Exploring substitutions in a nanobody against an Omp19 domain protein

The target is an alkaline proteinase inhibitor/outer membrane lipoprotein Omp19 domain-containing protein from Ciceribacter, or possibly one domain of it: MTPGRLIPASASRIAWFLFAMTITLLSAKAAGAGPEQFVGRWNVQSGGTGECTVELRSERNDGRFVARATACTGALASVRAWKPVPRGLSLLGRDETVIVTFEPVRGILFGRLVDGTLVAMRRMHD

The starting binder is a nanobody of 120 residues: QVKLQQSGGGLVQPGGSLRLSCAASESISPFSRMGWYRQAPGNQRELVATISYLGSTFYADSVKGRFTISRDNAKNTVYLQMNNLEPGDTAVYYCNLQAFISWSNLASYWGQGTQVTVSS

Modelled complex:
């Protein structure tokens, strides 16, 4: 039996481990503030096109986050991608054309189309 | 239902200024935008400027830097300050309110229109 083998190595590695954990937690908090909060399925209501569904995904295609519109018409039918912005998110079409930029209002994302038509979206209930 | 009463407008020389007002007859949902559209004879109606309940604004490129939209939520009123007016700004200006009455009920209301004429 070698009793001294555990004590010196354990004390040194505990200090190193706590330091590494602190750095990891700070990095995780900063890295986790972005798009993850918007990922999922959303009901979209528009004055001009009625109700449809948009899925916001974390996967990328051509460097952009993927979005899928289902049963959307008009400008919203062109949604292909999305990006976070400082106060919400934007839905994008081809060639990074901005279709709508949303800001949060009491848990609902709220914006307008280029023509002025009002648009809102809220998370789907399952 | 909600009535939008417009005031302001008239005849002004190029480089002049006008202020348009639009008052709603009732309190308006926080999930709303008010704004101004204009239509010249023979043209399609075009969006000029909008403002959300929280004060987020949009301006058409043709008016950016010259027009300012503002909103007084306590008075349910939107204003359009139009500076450095040009003959191309001649049109009938219509106030618009779009609001979610509920998730499934989006309403759109229009003012009666006011003429703005910019002429030497």
């Amino acid at each position: 039996m070698t009793p001294g083998r555990l004590i010196p190595a354990s004390a040194s590695r505990i200090a190193w481990f706590l330091f590494a954990m602190t750095i990891t937690l700070l990095s995780a908090k900063a890295a986790g503030a972005g798009p993850e909060q918007f990922v999922g399925r959303w009901n979209v209501q528009s004055g001009g096109t009625g109700e449809c569904t948009v899925e916001l995904r974390s996967e990328r295609n051509d460097g952009r986050f993927v979005a899928r519109a289902t049963a959307c018409t008009g400008a919203l039918a062109s949604v292909r991608a999305w990006k976070p912005v400082p106060r919400g998110l934007s839905l994008l079409g081809r060639d990074e054309t901005v279709i709508v930029t949303f800001e949060p209002v009491r848990g609902i994302l709220f914006g307008r189309l280029v023509d002025g038509t009002l648009v809102a979206m809220r998370r789907m209930h399952d | 239902q909600v009535k939008l009463q417009q005031s302001g407008g008239g005849l002004v020389q190029p480089g002049g200024s006008l202020r348009l007002s639009c008052a709603a007859s009732e309190s308006i949902s926080p999930f709303s935008r008010m704004g101004w559209y204009r239509q010249a004879p023979g043209n399609q109606r075009e969006l000029v400027a909008t403002i959300s309940y929280l004060g987020s604004t949009f301006y058409a490129d043709s008016v950016k830097g010259r027009f300012t939209i503002s909103r007084d939520n306590a008075k349910n009123t939107v204003y359009l300050q139009m500076n450095n007016l040009e003959p191309g700004d001649t049109a009938v200006y219509y106030c618009n309110l779009q609001a979610f009455i509920s998730w499934s009920n989006l309403a759109s209301y229009w003012g009666q229109g006011t003429q703005v004429t910019v002429s030497s």

The site lies mostly on target strands, with help from nearby loops. It mixes a hydrophobic stretch (Val105, Ile108, Phe110, Leu118, Val119, Ala120) with polar and charged residues such as Gln45, Glu51, Glu103 and Arg112. The nanobody reaches it through its three binding loops, CDR1 to CDR3, and framework residue Tyr37. Both chains are numbered sequentially, without an antibody scheme.

Every structure and binding outcome here is a computed prediction, not a measurement. Each candidate is built from the best design so far, called the reference, and compared with it. Substitutions are always in the binder.

The first candidate combines Pro30Gly in CDR1 with Ser52Ala in CDR2, and the predicted outcome is a large loss of binding. In the reference, Pro30 rests against target Arg106 and Ser52 grazes target Glu103. The variant cannot be placed reliably on the target. Glycine may loosen a loop that proline holds rigid, and alanine removes a hydroxyl, but the pair does not reveal which matters. The starting design remains the reference.

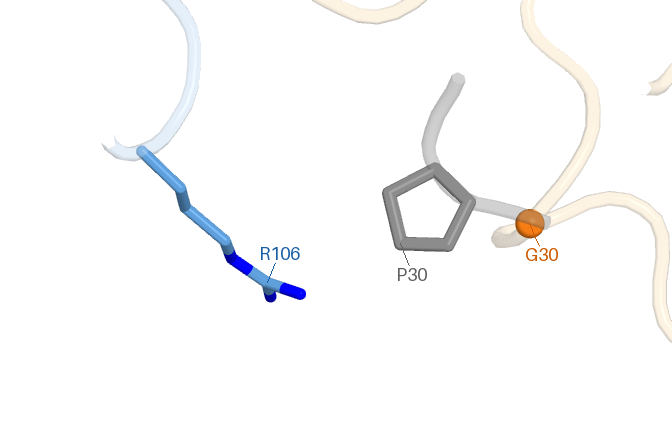
Pro30Gly near target Arg106, with the variant laid onto the earlier pose, the old side chain in gray, the new in orange and target residues in blue. Here and below, any dashes link polar atoms that lie close in one sampled model; the text counts only contacts that most of the models share.

Taken alone, Phe100His in CDR3 is predicted to bind much less tightly than the reference. Phe100 lies against target Gln45, Phe110, Leu118, Val119 and Ala120, a largely nonpolar surface. With histidine, no dependable arrangement of the complex emerges. A smaller, more polar ring probably covers this surface poorly and costs more to take out of water. Phe100 stays.

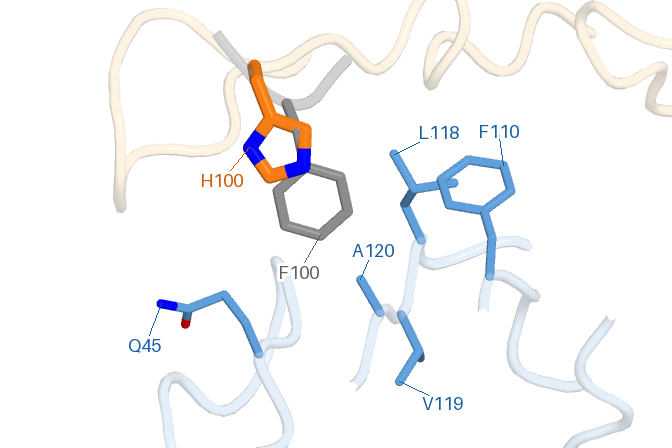
Phe100His, laid onto the earlier pose, with target Gln45, Phe110, Leu118, Val119 and Ala120.

For Leu106Val, also in CDR3, the model estimates a boost in binding. Both side chains pack against target Gly47. Elsewhere, binder Phe31 loses touch with target Arg106, and hydrogen bonds disappear from binder Tyr37 and Gln98 to the backbone of target Asp115 and Leu118, respectively. These contacts do not explain the gain, though the shorter valine may fit more easily beside the glycine loop. This candidate becomes the reference.

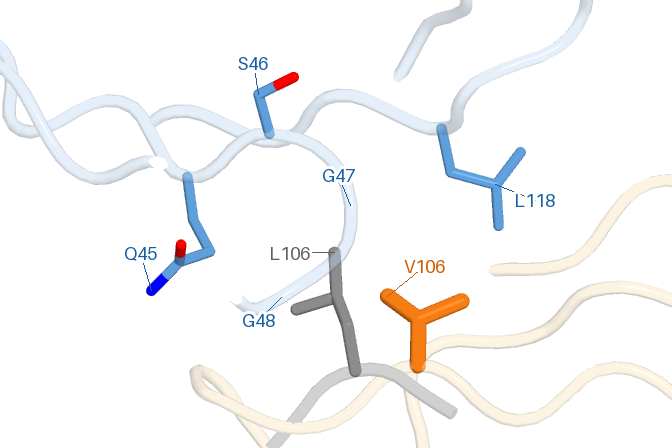
Leu106Val with target Gln45, Ser46, Gly47, Gly48 and Leu118.

For the Phe100Tyr variant, the predicted strength of binding shrinks sharply. Tyrosine keeps most of the phenylalanine's packing, loses target Val119, and hydrogen-bonds to the backbone of target Gln45, Leu118 and Ala120. Extra hydrogen bonds need not help, since a buried hydroxyl must first give up its bonds to water. That cost, or a shift of the ring, may dominate in this setting. The reference is unchanged.

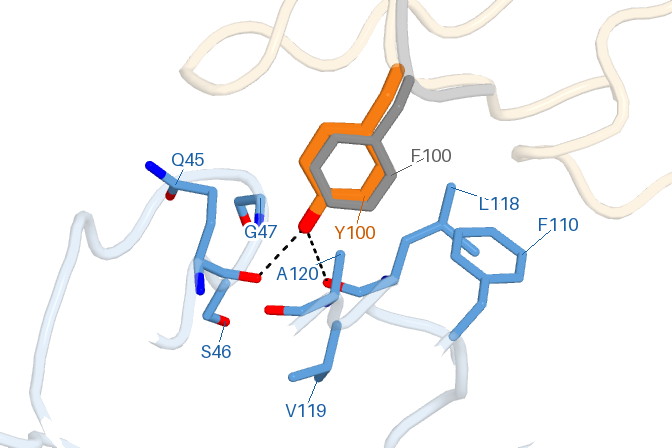
Phe100Tyr with target Gln45, Gly47, Phe110, Leu118, Val119 and Ala120.

Next, Pro30Asp and Ser52Tyr are examined together, and modeled binding is greatly diminished. In the current reference, Pro30 meets target Arg106 and Ser52 hydrogen-bonds to target Glu103. An aspartate could in principle pair with that arginine, but the variant's position on the target is too uncertain to show any contacts. Either the lost proline or the bulky tyrosine could be responsible, and neither is kept.

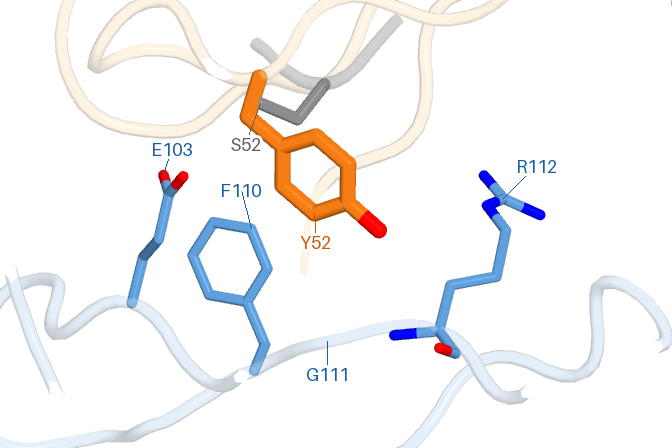
Ser52Tyr with target Glu103, Phe110, Gly111 and Arg112.

The predicted outcome of Pro30Met with Phe100Ser is a severe loss of binding. Again the complex has no trustworthy geometry. Serine is far too small to replace the phenyl ring against target Phe110 and Leu118, which is a plausible cause, although replacing the proline beside target Arg106 may also contribute. Both substitutions are dropped.

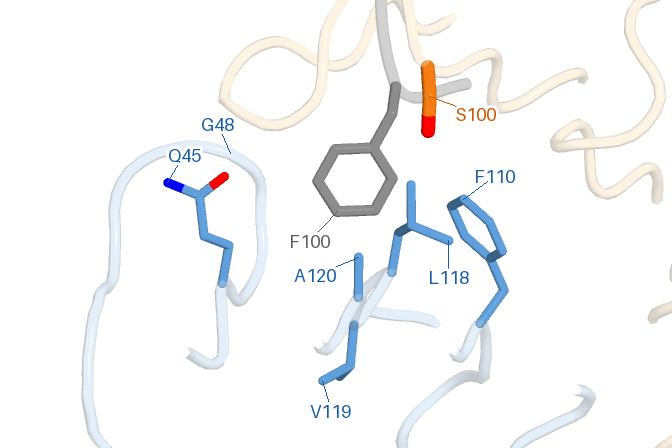
Phe100Ser with target Gln45, Gly48, Phe110, Leu118, Val119 and Ala120.

The candidate carrying Phe31Ala and Arg33Glu, both in CDR1, is expected to bind less tightly than the reference. Binder Arg33 sits near the like charge of target Arg112, and glutamate turns that repulsion into a salt bridge. However, it gives up the arginine's packing on target Phe110 and Leu118. Ala31 retains Phe110 but no longer reaches target Val105 or Ile108, and binder Phe58 loses Arg112. The lost packing seems to outweigh the better charge pairing, so the reference stands.

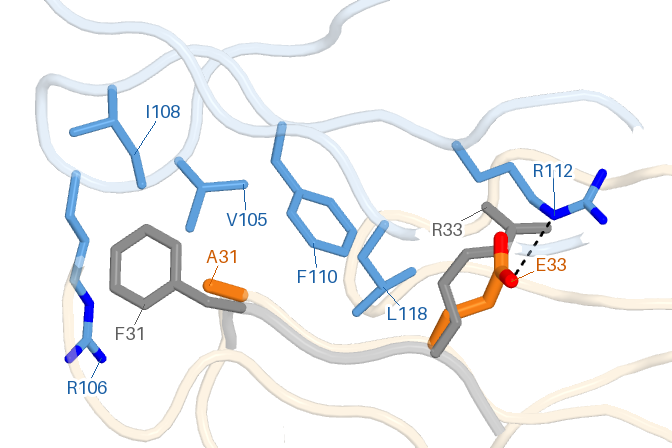
Arg33Glu and Phe31Ala with target Val105, Ile108, Phe110, Arg112 and Leu118.

For Gln98Leu in CDR3, the model estimates strongly diminished binding. Gln98 hydrogen-bonds to the backbone of target Gly116 and packs against target Leu118. Leucine is similar in size but has no polar tip, and the variant finds no convincing placement. A purely nonpolar group may be a poor neighbor for this stretch of backbone. Gln98 is retained.

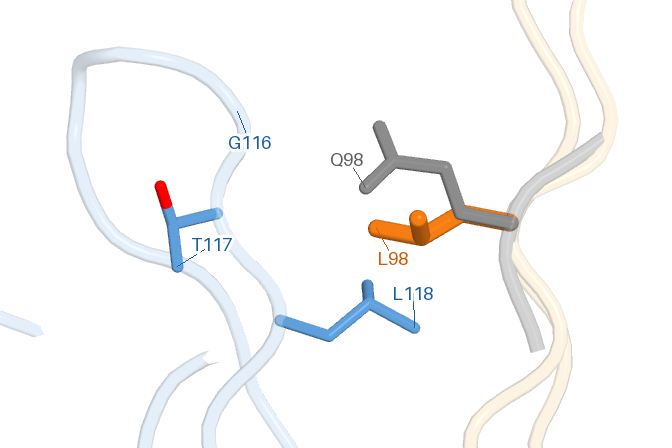
Gln98Leu, laid onto the earlier pose, with target Gly116, Thr117 and Leu118.

With Gln98Phe, the predicted strength of binding falls steeply. A ring might seem a good partner for target Leu118, yet this complex also cannot be modeled with any assurance. Two differently shaped hydrophobic residues giving the same result suggests that position 98 prefers a flexible chain with a polar end. The reference holds.

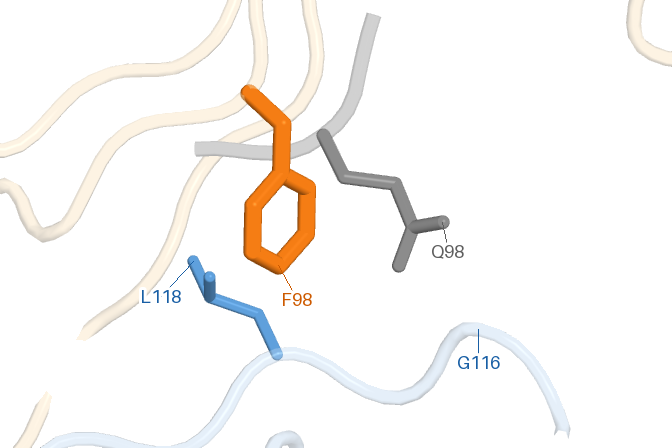
Gln98Phe with target Gly116 and Leu118.

Arg33Tyr is examined next, and predicted binding is enhanced by it. Tyrosine preserves the arginine's packing against target Phe110, Arg112 and Leu118, adds target Gly111, and removes the positive charge facing Arg112. Around it, binder Tyr37 gains a hydrogen bond to Arg112, Pro30 reaches target Val105 and Val106 reaches Leu118, while Phe58 lets go of Arg112. Unlike glutamate, the ring relieves the repulsion while still covering the hydrophobic surface, which probably explains the gain. This is the new reference.

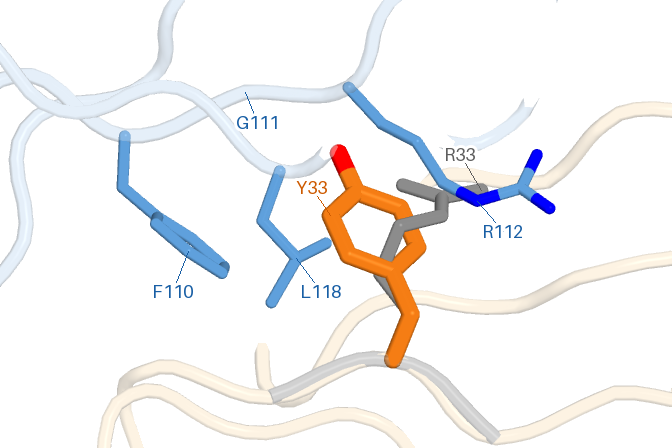
Arg33Tyr, with the old binder laid onto the new pose, beside target Phe110, Gly111, Arg112 and Leu118.

The computed outcome of Phe31Tyr with Phe100Tyr is no real change in binding. Both rings keep their packing partners. Tyr31 adds a hydrogen bond to the backbone of target Val105, and Tyr100 bonds to the backbone of target Gln45 and Leu118. This time Tyr100 also holds on to target Val119. Its earlier penalty may depend on the surroundings, which now include Tyr33, or Tyr31 may offset it. With no clear gain, both phenylalanines stay.

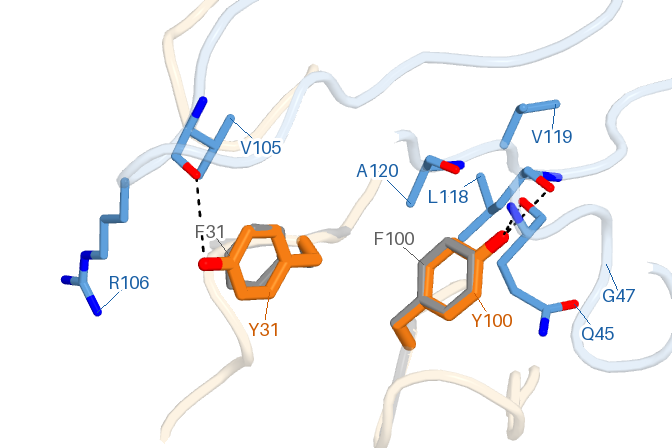
Phe100Tyr and Phe31Tyr with target Gln45, Val105, Leu118, Val119 and Ala120.

On its own, Gln98Lys may well bind as tightly as the reference, according to the model. Lysine still packs against target Leu118, but the hydrogen bond to target Gly116 goes, as does the one between binder Tyr37 and target Arg112. Neither bond appears essential here. Lysine shares glutamine's flexible stem and polar end, which may set it apart from leucine and phenylalanine, although those were tried before Tyr33 arrived. The reference keeps Gln98.

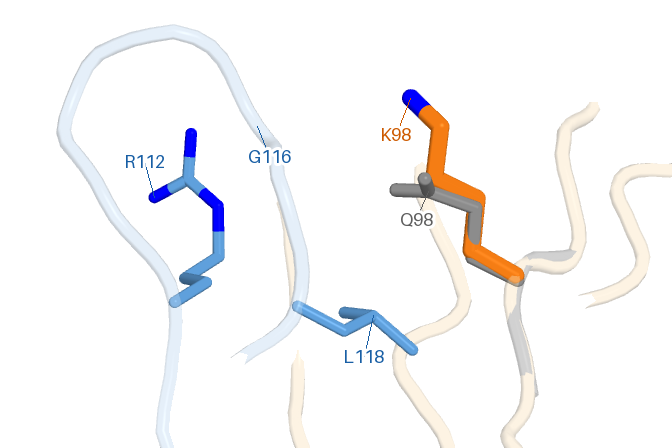
Gln98Lys with target Arg112, Gly116 and Leu118.

For Phe58Asn in CDR2 together with Ser104Asn in CDR3, the model estimates improved binding. Position 58 has no consistent contact with the target before or after. Ser104 only brushes target Gln45, Gly48 and Glu51, whereas the longer asparagine hydrogen-bonds to Gln45. That bond is a plausible source of the gain, but neither substitution is tested separately. Both pass into the new reference.

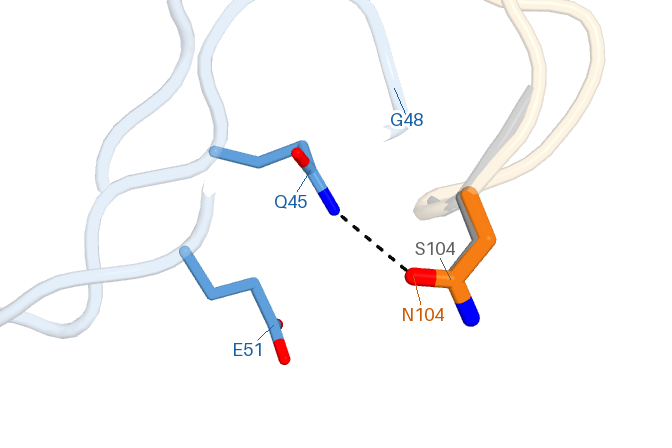
Ser104Asn with target Gln45, Gly48 and Glu51.

For the variant with Ser52Asp and Asn105Ser, the predicted strength of binding shrinks greatly. Aspartate replaces the serine's hydrogen bond to target Glu103 with a negative charge next to another. Position 105, in CDR3, only skims target Gly48 in either form. Binder Trp103 gains packing on target Glu51, but Gln98 loses its bond to target Gly116 and Val106 loses target Leu118. Repulsion is the likeliest cause, though the pair cannot establish it. Neither change is carried forward.

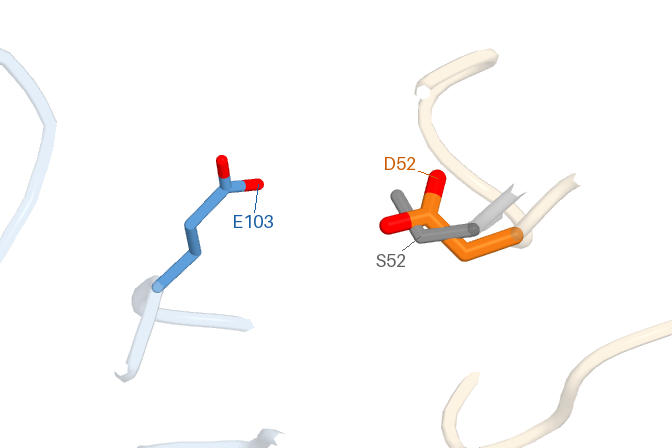
Ser52Asp with target Glu103.

Here Gly55Asp in CDR2 and Trp103His in CDR3 are examined, and modeled binding is diminished. Trp103 spreads across target Asn43, Gln45, Ala120, Met121 and Arg122, hydrogen-bonding to Glu51 and, through its backbone, to Gln45. Histidine keeps only Gln45. Asp55 makes marginal contact with target Arg87, where glycine had nothing steady. Binder Pro30 also loses target Val105, and Phe100 loses Gln45. The smaller ring probably accounts for much of the decline, and the reference stays.

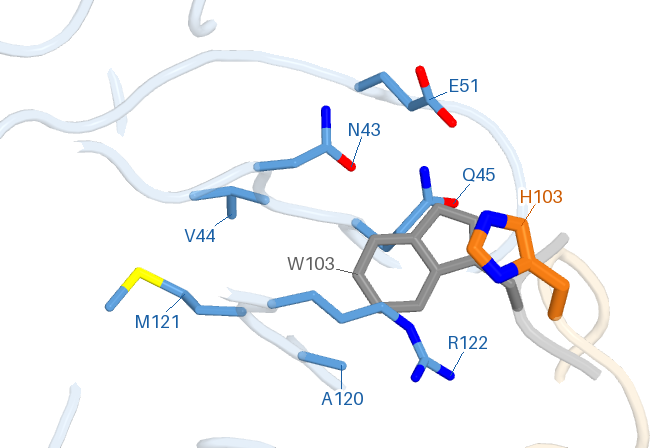
Trp103His with target Asn43, Gln45, Glu51, Ala120, Met121 and Arg122.

The predicted outcome of Ser52Tyr, now by itself, is a loss of binding. Tyrosine packs against target Glu103, Val105 and Phe110 but gives up the serine's hydrogen bond to Glu103. Binder Leu54 loses Glu103, Gln98 loses its bond to target Gly116, and Thr50 replaces Tyr37 as the partner of target Arg112. The ring seems to gain surface at the price of unsettling its neighbors. Ser52 remains.

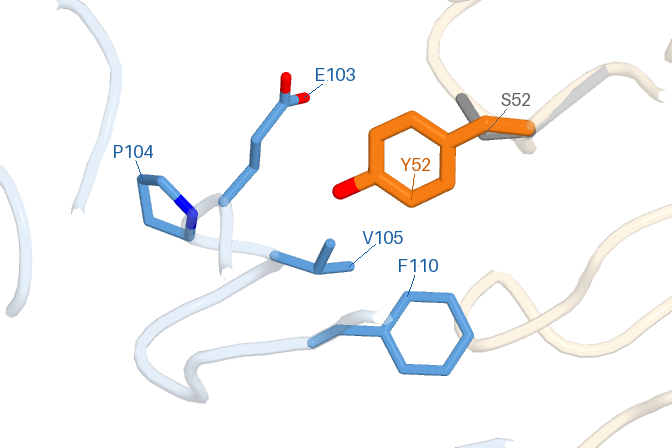
Ser52Tyr, with the old binder laid onto the new pose, beside target Glu103, Pro104, Val105 and Phe110.

The candidate pairing Ile28Val in CDR1 with Gln98Lys is expected to bind about as tightly as the reference. Neither residue at position 28 engages the target consistently. Lysine again keeps target Leu118 and loses the bond to target Gly116, while target Arg112 switches from binder Tyr37 to Thr50. This agrees with the earlier tolerance of lysine, but gives no reason to change the reference.

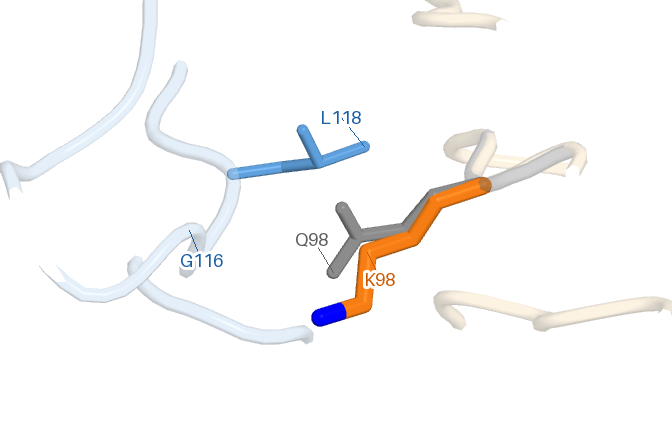
Gln98Lys, with the old binder laid onto the new pose, beside target Gly116 and Leu118.

For Val106Phe, the model estimates weaker binding. Valine touches target Gly47 and Leu118, while phenylalanine keeps only Gly47, and binder Pro30 loses target Val105. With leucine also predicted to trail valine, this spot appears to suit a compact side chain. Val106 is kept.

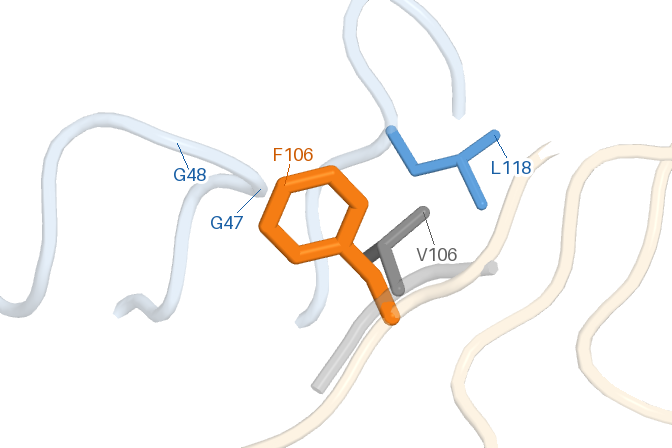
Val106Phe with target Gly47, Gly48 and Leu118.

The best design overall carries Arg33Tyr, Phe58Asn, Ser104Asn and Leu106Val. It has a confidently modeled interface and is predicted to bind far better than the start: QVKLQQSGGGLVQPGGSLRLSCAASESISPFSYMGWYRQAPGNQRELVATISYLGSTNYADSVKGRFTISRDNAKNTVYLQMNNLEPGDTAVYYCNLQAFISWNNVASYWGQGTQVTVSS

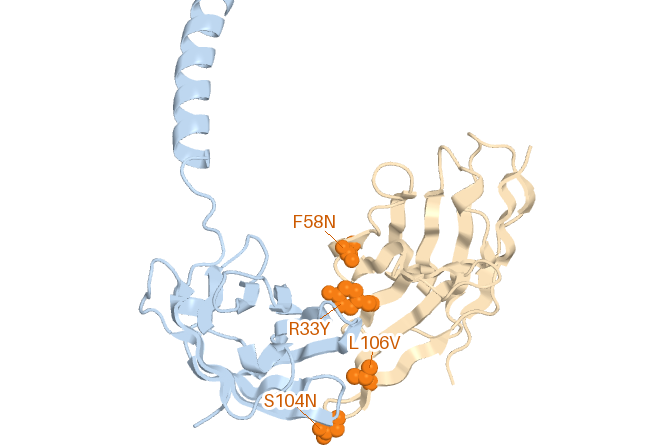
The final complex, with the target in pale blue, the binder in pale orange and side chains that differ from the start as orange spheres.

Against this target, the predictions favor aromatic coverage of the strands. Binder Phe31 covers target Val105, Ile108 and Phe110, Tyr33 lies against Phe110, Arg112 and Leu118, Phe100 spans the surface from Phe110 to Ala120, and Trp103 extends the interface to Met121 and Arg122. Every candidate that shrinks the ring at binder position 31, 100 or 103 fares worse, while tyrosine at 100 is tolerated in only one setting.

Around these rings, the predictions favor a small, neutral hydrogen-bonding serine at binder position 52 facing target Glu103, glutamine or lysine at 98, and a compact valine at 106. Asn104, bonded to target Gln45, is favored in company with Asn58. Pro30 is worth keeping, though it is only ever replaced alongside another residue. The changes to avoid are like charges facing target Arg112 or Glu103, purely hydrophobic residues at 98, bulk at 52 or 106, and polar contacts bought at the expense of packing.